# Nanobody side chains against Shufflon protein B

The site on Shufflon protein B from Streptomyces posed a problem of mixed chemistry. Its strands placed arginines among valines and aromatic rings, so a binder had to cover greasy surface while accommodating positive charge. The target sequence may represent a single domain of the protein.

Target: MRVVESSEVTIPPAAGGYPGRAVAVAECPAGETRTGGGAVVTAGNSYADRYHLTASAPISGERWWAFATNSDPSNAGTLKAYAICAKVVKNPTLTTP

Starting nanobody (VHH): QVQLQESGGGLVQAGGSLRLSCAVSGSISSDDDMGWYRQAPGKQREFVASILIGGYTSYRDSVKGRFTISRDNAKNTVYLQMNSLKPEDTAVYYCNALKIGTSSSSPQPRYWGQGTQVTVSS

The two are predicted to dock like this:
């Protein structure tokens, strides 16, 4: 079982009257099953209440996705998603002598 | 480059229904944020609904339960089904795309359509 990280995605500052938005996606390697996931939002300043993780959920293709917003007018934050991946073991009945 | 074209607006009696369409051309994927915003005269443009990767949807509280956003990726089109329309829903409705992708660079590009007028008579 292992954790796969997405790229770190910038959550831009708010501009034009709209909050900054970002999506991050973590994907399990071929042959592995996503068994869980998570996400982290990192504030770009001491006003952490301006940075919101608004979605963190499984999606098809053995992936975990996350969505964040940023209402700070000047500072960017970051978003990462994580997928927890496991290999499927088939015919595990073989015992070594 | 992304271009957005709205259609389906018009005049409707209160309690009626309309379905807005947004045809998307250019490079946009099912991972990108698509949404609808509206602007009434003398007011700021406001969020109405969005649909994200995985089919996650969100709505302005005042339209929740009445409006439904959906996406047809094969047709590259986003819809807004508007039911139980009220006079306060009268506005120009804009389709919006934010290319989120996997980029960690500068602010992700935002695209707007030209808008379609929705008028709800009492």
């Amino acid at each position: 079982m292992r954790v796969v990280e997405s790229s770190e995605v910038t959550i831009p500052p708010a501009a034009g009257g709209y909050p900054g938005r970002a999506v991050a996606v973590a994907e399990c390697p071929a042959g592995e099953t996503r068994t869980g996931g998570g996400a982290v939002v990192t504030a770009g300043n001491s006003y952490a209440d301006r940075y919101h993780l608004t979605a963190s959920a499984p999606i098809s293709g053995e992936r975990w996705w996350a969505f964040a917003t940023n209402s700070d007018p000047s500072n960017a934050g970051t978003l990462k998603a994580y997928a927890i991946c496991a290999k499927v073991v088939k015919n595990p009945t073989l015992t070594t002598p | 480059q992304v271009q957005l074209q709205e259609s389906g607006g018009g005049l409707v009696q209160a309690g009626g229904s309309l379905r807005l369409s947004c045809a998307v051309s250019g490079s946009i994927s099912s991972d990108d944020d698509m949404g609808w915003y509206r602007q009434a005269p003398g007011k700021q443009r406001e969020f109405v609904a969005s649909i994200l990767i995985g089919g996650y949807t969100s709505y302005r509280d005042s339209v929740k339960g009445r409006f439904t956003i959906s996406r047809d990726n094969a047709k590259n089109t986003v819809y807004l089904q508007m039911n139980s329309l009220k006079p306060e829903d009268t506005a120009v409705y804009y389709c919006n795309a934010l290319k989120i992708g996997t980029s960690s660079s500068s602010p992700q590009p935002r695209y707007w359509g030209q808008g379609t007028q929705v008028t709800v008579s009492s």

Residues are numbered sequentially along each chain, without an antibody numbering scheme. All structures and binding outcomes here were predicted, and no affinity measurement backs them.

At the start, the nanobody's CDR1 formed a salt bridge with target Arg21, and CDR2 lay against target Ile59, Trp65 and Phe67. CDR3 reached target Thr10, Arg21 and Val23, while the framework rested on target Tyr18. In each trial, a script mutated the running best and the variant was compared with it.

## The valine strand and the aromatic patch

Trial 1 made I100V in CDR3, where the isoleucine had packed on target Val23. Predicted affinity increased, and the mutation was carried forward. Val100 kept that contact, while framework Gln44 gained packing on target Gly16 and a hydrogen bond to the backbone of Gly17. The smaller side chain may have let the nanobody settle differently.

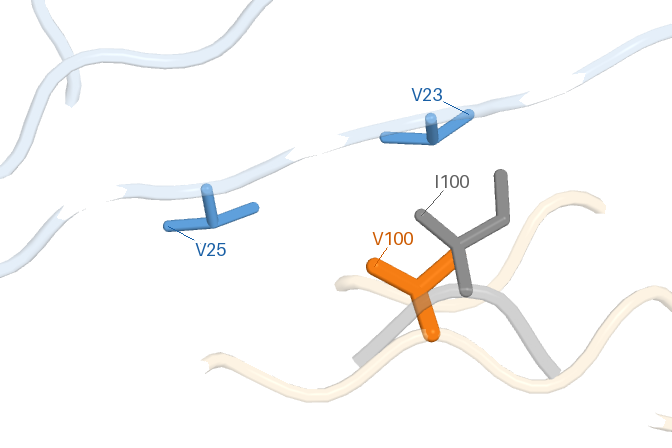
I100V near target Val23 and Val25, with the old binder laid onto the new pose, the old side chain gray, the new one orange and target residues blue. These views use one predicted model apiece and draw its polar contacts as dashes; the text follows the consensus of the predictions, so the two can differ.

Trial 2 combined L52R, V100R and S106N. Leu52 in CDR2 had rested on target Trp65 and Phe67, Val100 on target Val23, and Ser106 in CDR3 had grazed target Thr10. The variant was a far poorer predicted binder, and no reliable pose emerged. Placing arginines on hydrophobic surface near target Arg21 was a plausible cause, although no mutation was tested alone.

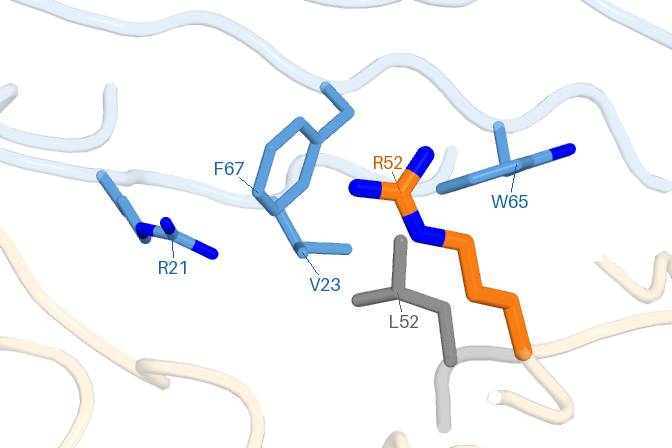
L52R with target Arg21, Val23, Trp65 and Phe67.

Trial 3 tested L52F by itself, replacing the leucine that lay against target Trp65 and Phe67. The predicted effect was negative. Phe52 touched the same rings, binder Tyr56 gained a hydrogen bond to the backbone of target Pro58, and binder Arg110 replaced Arg45 against target Tyr18. The larger ring may have shifted the pose unfavorably in this background.

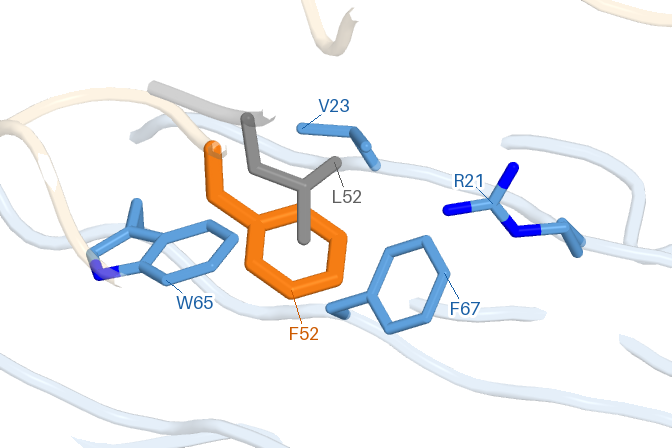
L52F beside target Arg21, Val23, Trp65 and Phe67.

Trial 4 paired S50R and I53W in CDR2. Ser50 had hydrogen-bonded to target Arg21, and Ile53 had packed on target Ile59 and Trp65. Predicted affinity decreased sharply, and the complex could not be modelled with confidence. Arg50 might have repelled the target arginine, or the tryptophan might have been too bulky.

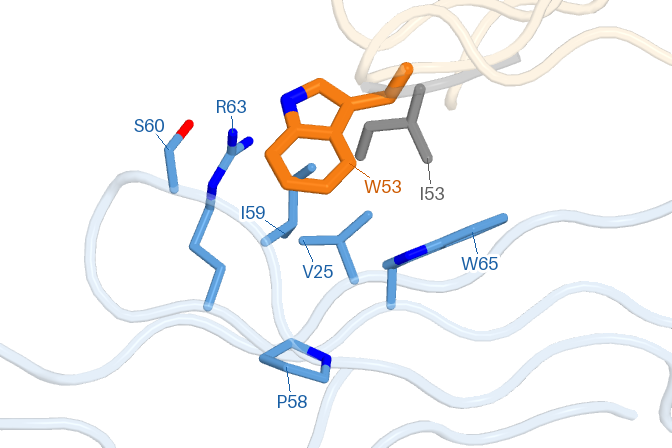
I53W laid onto the earlier design's pose, near target Ile59, Arg63 and Trp65.

## Around Arg21 and the N-terminal strand

Trial 5 introduced D33E and S106G. Asp33 in CDR1 had formed a salt bridge with target Arg21, whereas Ser106 had only brushed target Thr10. The pair was predicted to diminish binding. Glu33 preserved the salt bridge, and Gly106 had no stable contact. Glycine may have loosened CDR3, but its effect could not be separated from that of the longer acid.

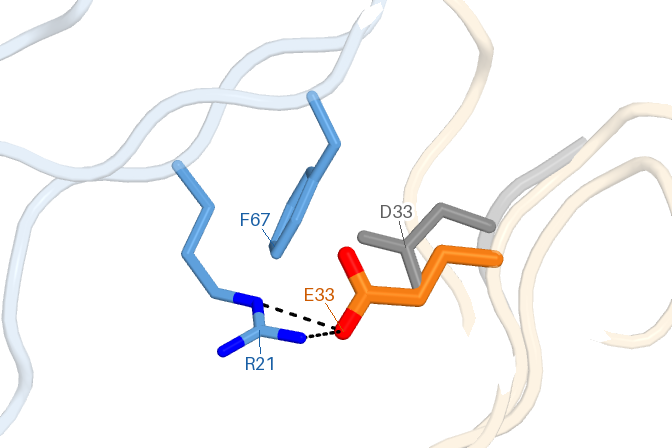
D33E with target Arg21 and Phe67.

Trial 6 brought together L52F, S105G and Q108N. Leu52 had packed on target Trp65 and Phe67. In CDR3, Ser105 had lacked a lasting contact, and Gln108 had touched target Val9 and hydrogen-bonded to the backbone of Val23. This was a better predicted binder, and all three mutations were kept.

Phe52 stayed on both rings. The Gly105 backbone formed hydrogen bonds to the target's Glu8 backbone and to Thr10, while Asn108 retained the bond to target Val23 and also packed against it. Binder Tyr37 gained a hydrogen bond to target Arg21, and binder Leu98 reached target Val23 and Phe67. Since L52F alone had been unfavorable, the CDR3 changes probably mattered, perhaps by letting the loop lie closer to the target's backbone.

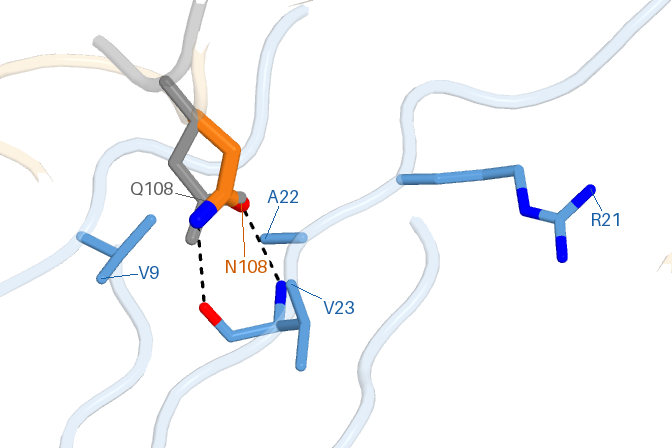
Q108N among target Val9, Arg21, Ala22 and Val23.

Trial 7 combined D33E with T102G. Asp33 had been paired with target Arg21, and Thr102 in CDR3 had packed on target Val9 and made a backbone hydrogen bond to Ser7. The predicted effect was positive, so both mutations entered the running best. Glu33 held the salt bridge and also packed on target Phe67, while Gly102 made no steady contact. Glutamate's extra reach may have helped, but D33E had also been part of the poorer variant in trial 5, so the partner mutation or the background probably counted too.

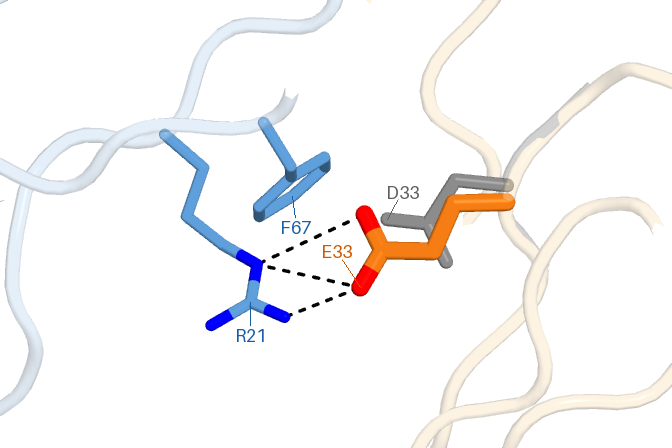
D33E next to target Arg21 and Phe67.

Trial 8 made F52V, S104Q and S106R. Phe52 had covered target Trp65 and Phe67, Ser104 in CDR3 had skimmed target Ser7 and Glu8, and Ser106 had shared a backbone hydrogen bond with target Thr10. Predicted affinity decreased. Val52 reached only Trp65, Arg106 kept the backbone bond, and Gln104 packed on target Glu8 and bonded to its backbone. Reduced coverage of the aromatic patch was one possible cost, but the contacts did not identify a single cause.

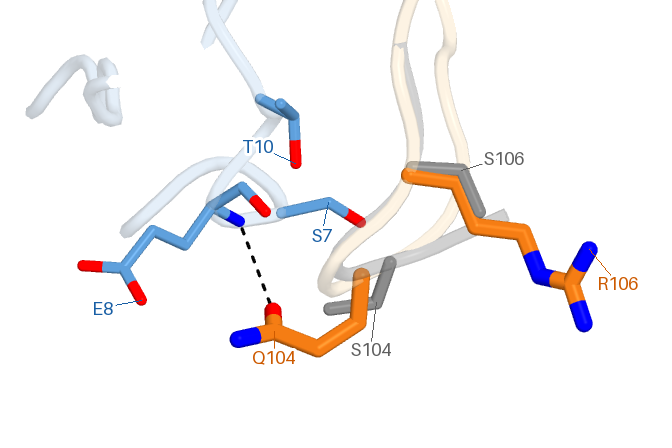
S106R and S104Q with target Ser7, Glu8 and Thr10.

Trial 9 tested Y56L and R110M. Tyr56 in CDR2 had packed on target Trp65, and Arg110 in CDR3 had sat close to the like charge of target Arg21. Together they were predicted to boost binding, and both were carried forward. Leu56 still packed on Trp65, Met110 made only slight contact with Arg21, and binder Asn96 gained a hydrogen bond to that arginine. Relief of charge repulsion was the likeliest explanation, though Y56L may have contributed.

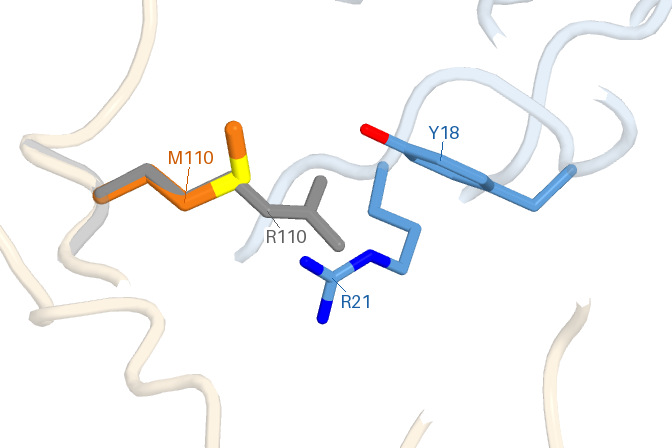
R110M near target Tyr18 and Arg21.

## CDR3 along Thr10 and Val23

Trial 10 paired S104A with P107G in CDR3. Ser104 had lightly touched target Ser7 and Glu8, and Pro107 had packed on target Thr10. The predicted effect was strongly negative. Ala104 formed backbone hydrogen bonds with target Glu8 and Thr10, but Gly105 lost its bond to Glu8, and Gly107 only grazed target Val9 and Thr10. Framework Gln44 and Arg45 also lost their packing on target Gly16 and Tyr18, respectively. Exchanging rigid proline for glycine may have let the loop slip and disturbed the wider pose.

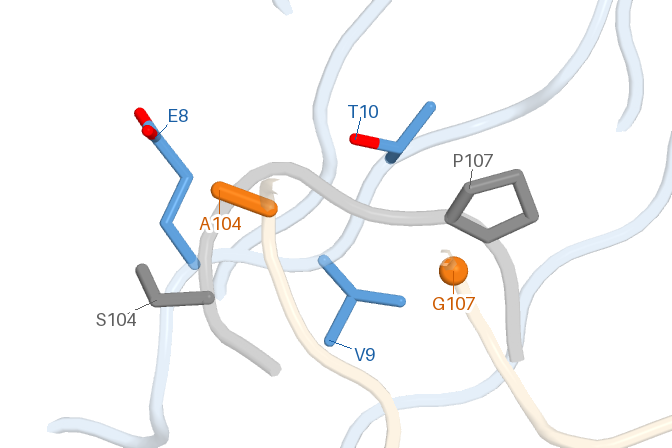
S104A and P107G by target Glu8, Val9 and Thr10, with the old binder laid onto the new pose.

Trial 11 made D31Y, S104R and P107M. Asp31 in CDR1 had formed a salt bridge with target Arg63, Ser104 had lain at the edge of target Ser7 and Glu8, and Pro107 had rested on target Thr10. Predicted affinity fell steeply, leaving no trustworthy pose. Losing either the charge pair or the proline's constraint could have been responsible, as could the added bulk.

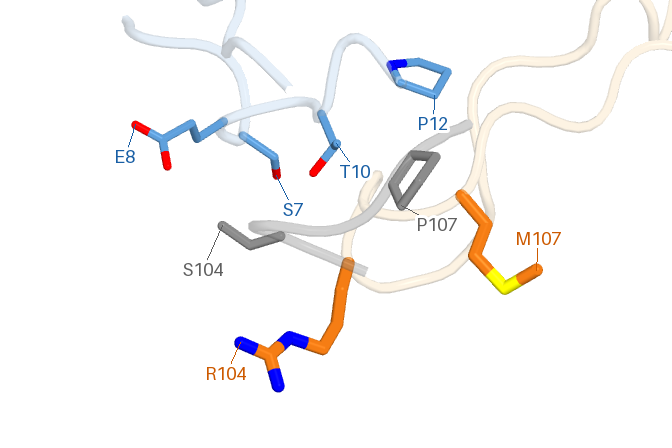
P107M and S104R with target Ser7, Glu8, Thr10 and Pro12.

Trial 12 changed only N108D. The asparagine had packed on target Val23 and hydrogen-bonded to its backbone. The mutation was predicted to diminish binding greatly, and the nanobody could not be placed reliably. Aspartate is similar in size but lacks the amide's hydrogen-bond donor, and its charge would probably be costly to bury against a valine.

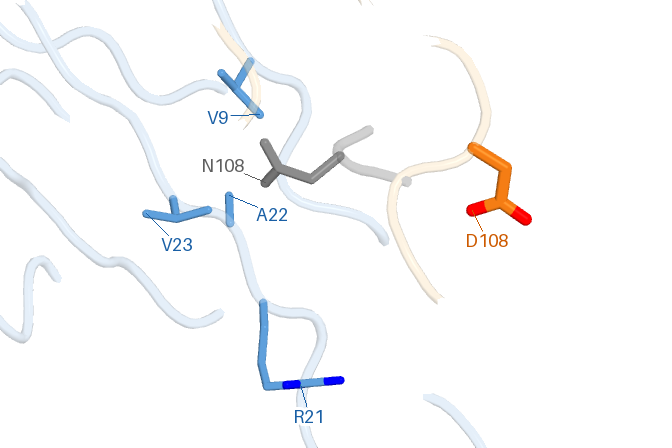
N108D laid onto the earlier design's pose, near target Val9, Arg21, Ala22 and Val23.

Trial 13 tried N108Q, lengthening the amide that lay against target Val23 and bonded to its backbone. The result was a much poorer predicted binder, with no dependable pose. Glutamine had been accommodated here before trial 6, so its extra methylene presumably conflicted with the loop as since remodelled.

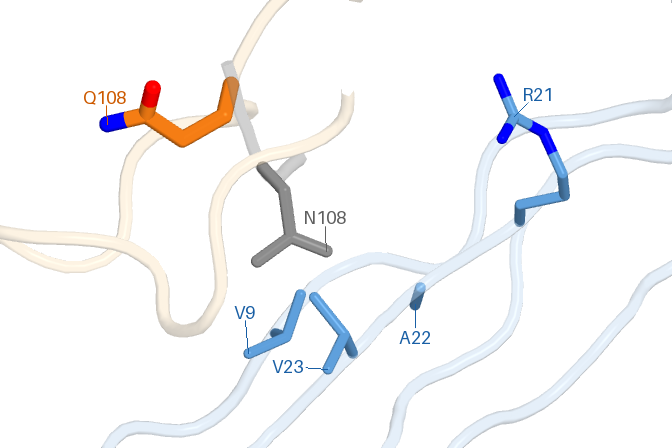
N108Q laid onto the earlier design's pose, beside target Val9, Arg21, Ala22 and Val23.

Trial 14 combined P107L, N108K and M110Y. Pro107 had packed on target Thr10, Asn108 had packed and hydrogen-bonded at target Val23, and Met110 had brushed target Arg21. The predicted effect was again strongly negative, and the binding mode was unresolved. Given the two preceding trials, losing Asn108 might have been enough, although all three replacements added bulk.

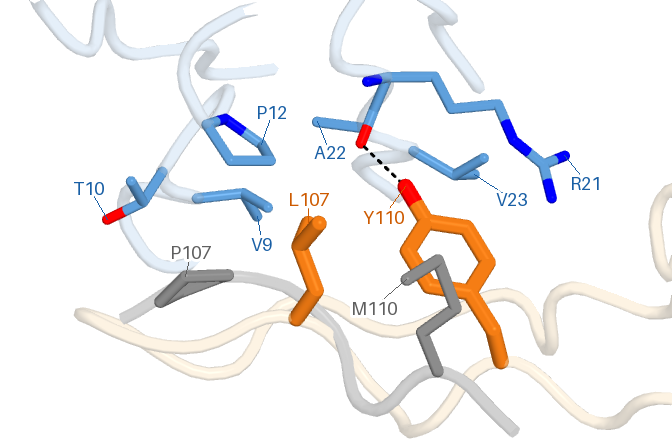
P107L and M110Y with target Val9, Thr10, Pro12, Arg21 and Val23.

## CDR2 over Trp65 and Phe67

Trial 15 joined F52L to N108Q, restoring the starting residues at both positions. Phe52 had lain on target Trp65 and Phe67, and Asn108 against target Val23, bonded to its backbone. Predicted affinity decreased substantially. Both replacements kept those contacts, yet binder Leu98 left target Phe67, and binder Ser106 and Pro107 lost their hold on target Thr10. This was consistent with the longer amide displacing the neighboring loop, though F52L may have shared the cost.

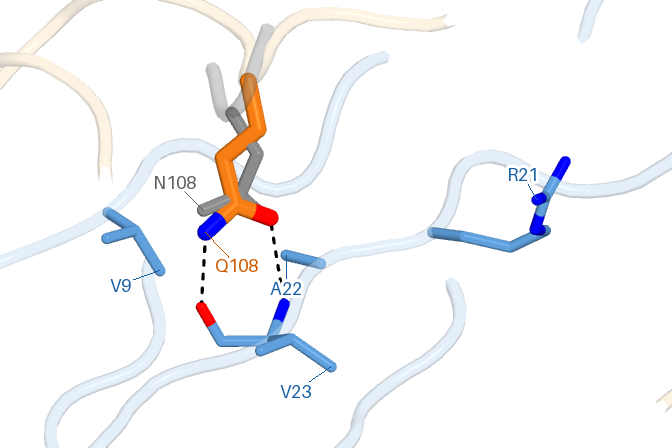
N108Q with target Val9, Arg21, Ala22 and Val23.

Trial 16 made the single mutation F52I, replacing the ring that packed on target Trp65 and Phe67. Predicted affinity was essentially unchanged, and the running best kept Phe52. Ile52 touched only Trp65. Binder Leu56 lost its packing on that tryptophan, while binder Asp31 gained a backbone hydrogen bond to it. These changes may have offset one another, and an aromatic ring at position 52 appeared dispensable.

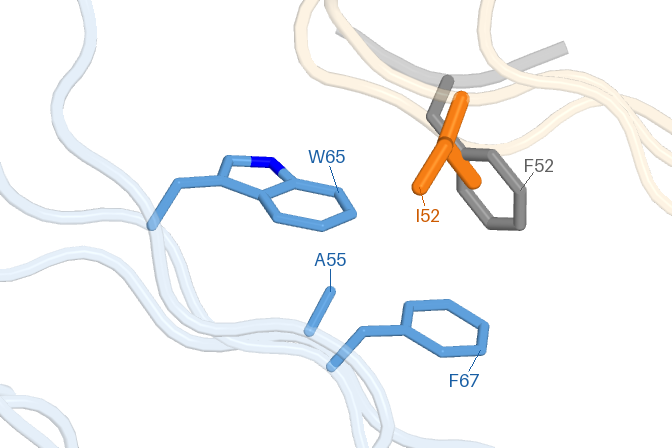
F52I near target Ala55, Trp65 and Phe67.

Trial 17 introduced D31F, F52M and L56S. Asp31 had been salt-bridged to target Arg63, Phe52 had covered target Trp65 and Phe67, and Leu56 had packed on Trp65. The combination was predicted to diminish binding severely and gave no credible pose. Removing a charge pair while thinning the hydrophobic cover on Trp65 was a plausible reason, but the individual effects were unknown.

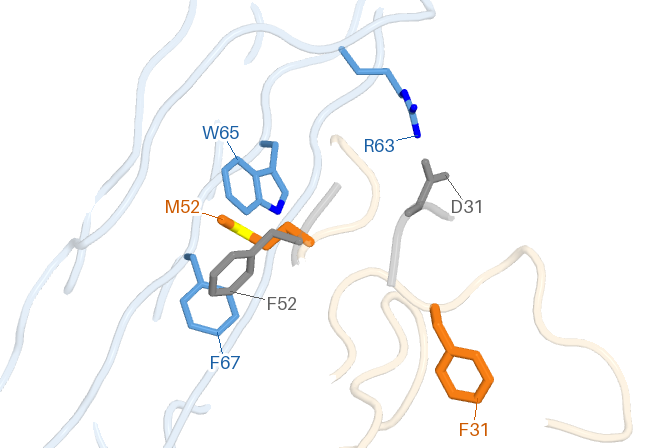
F52M and D31F laid onto the earlier design's pose, with target Arg63, Trp65 and Phe67.

## The interface as a whole

The overall best was the design from trial 9, carrying D33E, L52F, Y56L, I100V, T102G, S105G, Q108N and R110M. It was a far better predicted binder than the starting nanobody, and its interface was modelled with confidence.

Final nanobody: QVQLQESGGGLVQAGGSLRLSCAVSGSISSDDEMGWYRQAPGKQREFVASIFIGGLTSYRDSVKGRFTISRDNAKNTVYLQMNSLKPEDTAVYYCNALKVGGSSGSPNPMYWGQGTQVTVSS

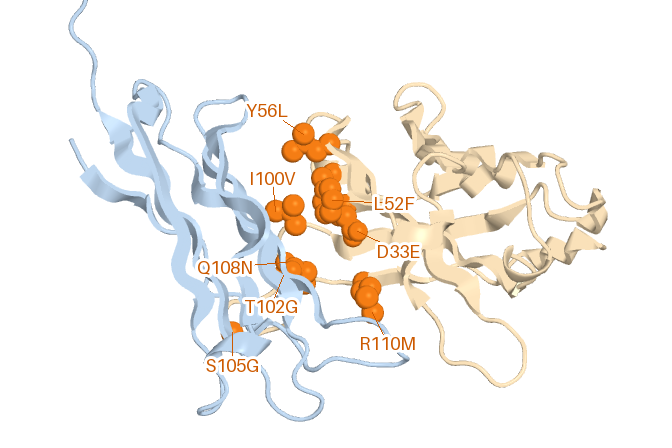
The whole final complex, with the target pale blue, the binder pale orange and side chains that differ from the start as orange spheres.

The predictions favored acids at binder positions 31 and 33, facing target Arg63 and Arg21, with binder Tyr37 and Asn96 also hydrogen-bonding to Arg21. Nearby, a neutral residue at 110 appeared preferable to arginine. The target's Ile59, Trp65 and Phe67 patch suited hydrophobic side chains at binder positions 52, 53 and 56, with phenylalanine and isoleucine about equal at 52. Binder Leu98 and Val100 covered the strand around target Val23, while framework Gln44, Arg45, Tyr37 and Trp112 held the target loop from Gly16 to Tyr18.

In CDR3, the predictions favored backbone pairing of binder Gly105 and Ser106 with target Glu8 and Thr10, proline at 107, and a short, neutral amide at 108. The clearest changes to avoid were lengthening or charging Asn108. On weaker evidence from combined mutations, the predictions also disfavored replacing Pro107 or Asp31, and placing arginine near target Arg21 or on the hydrophobic patches.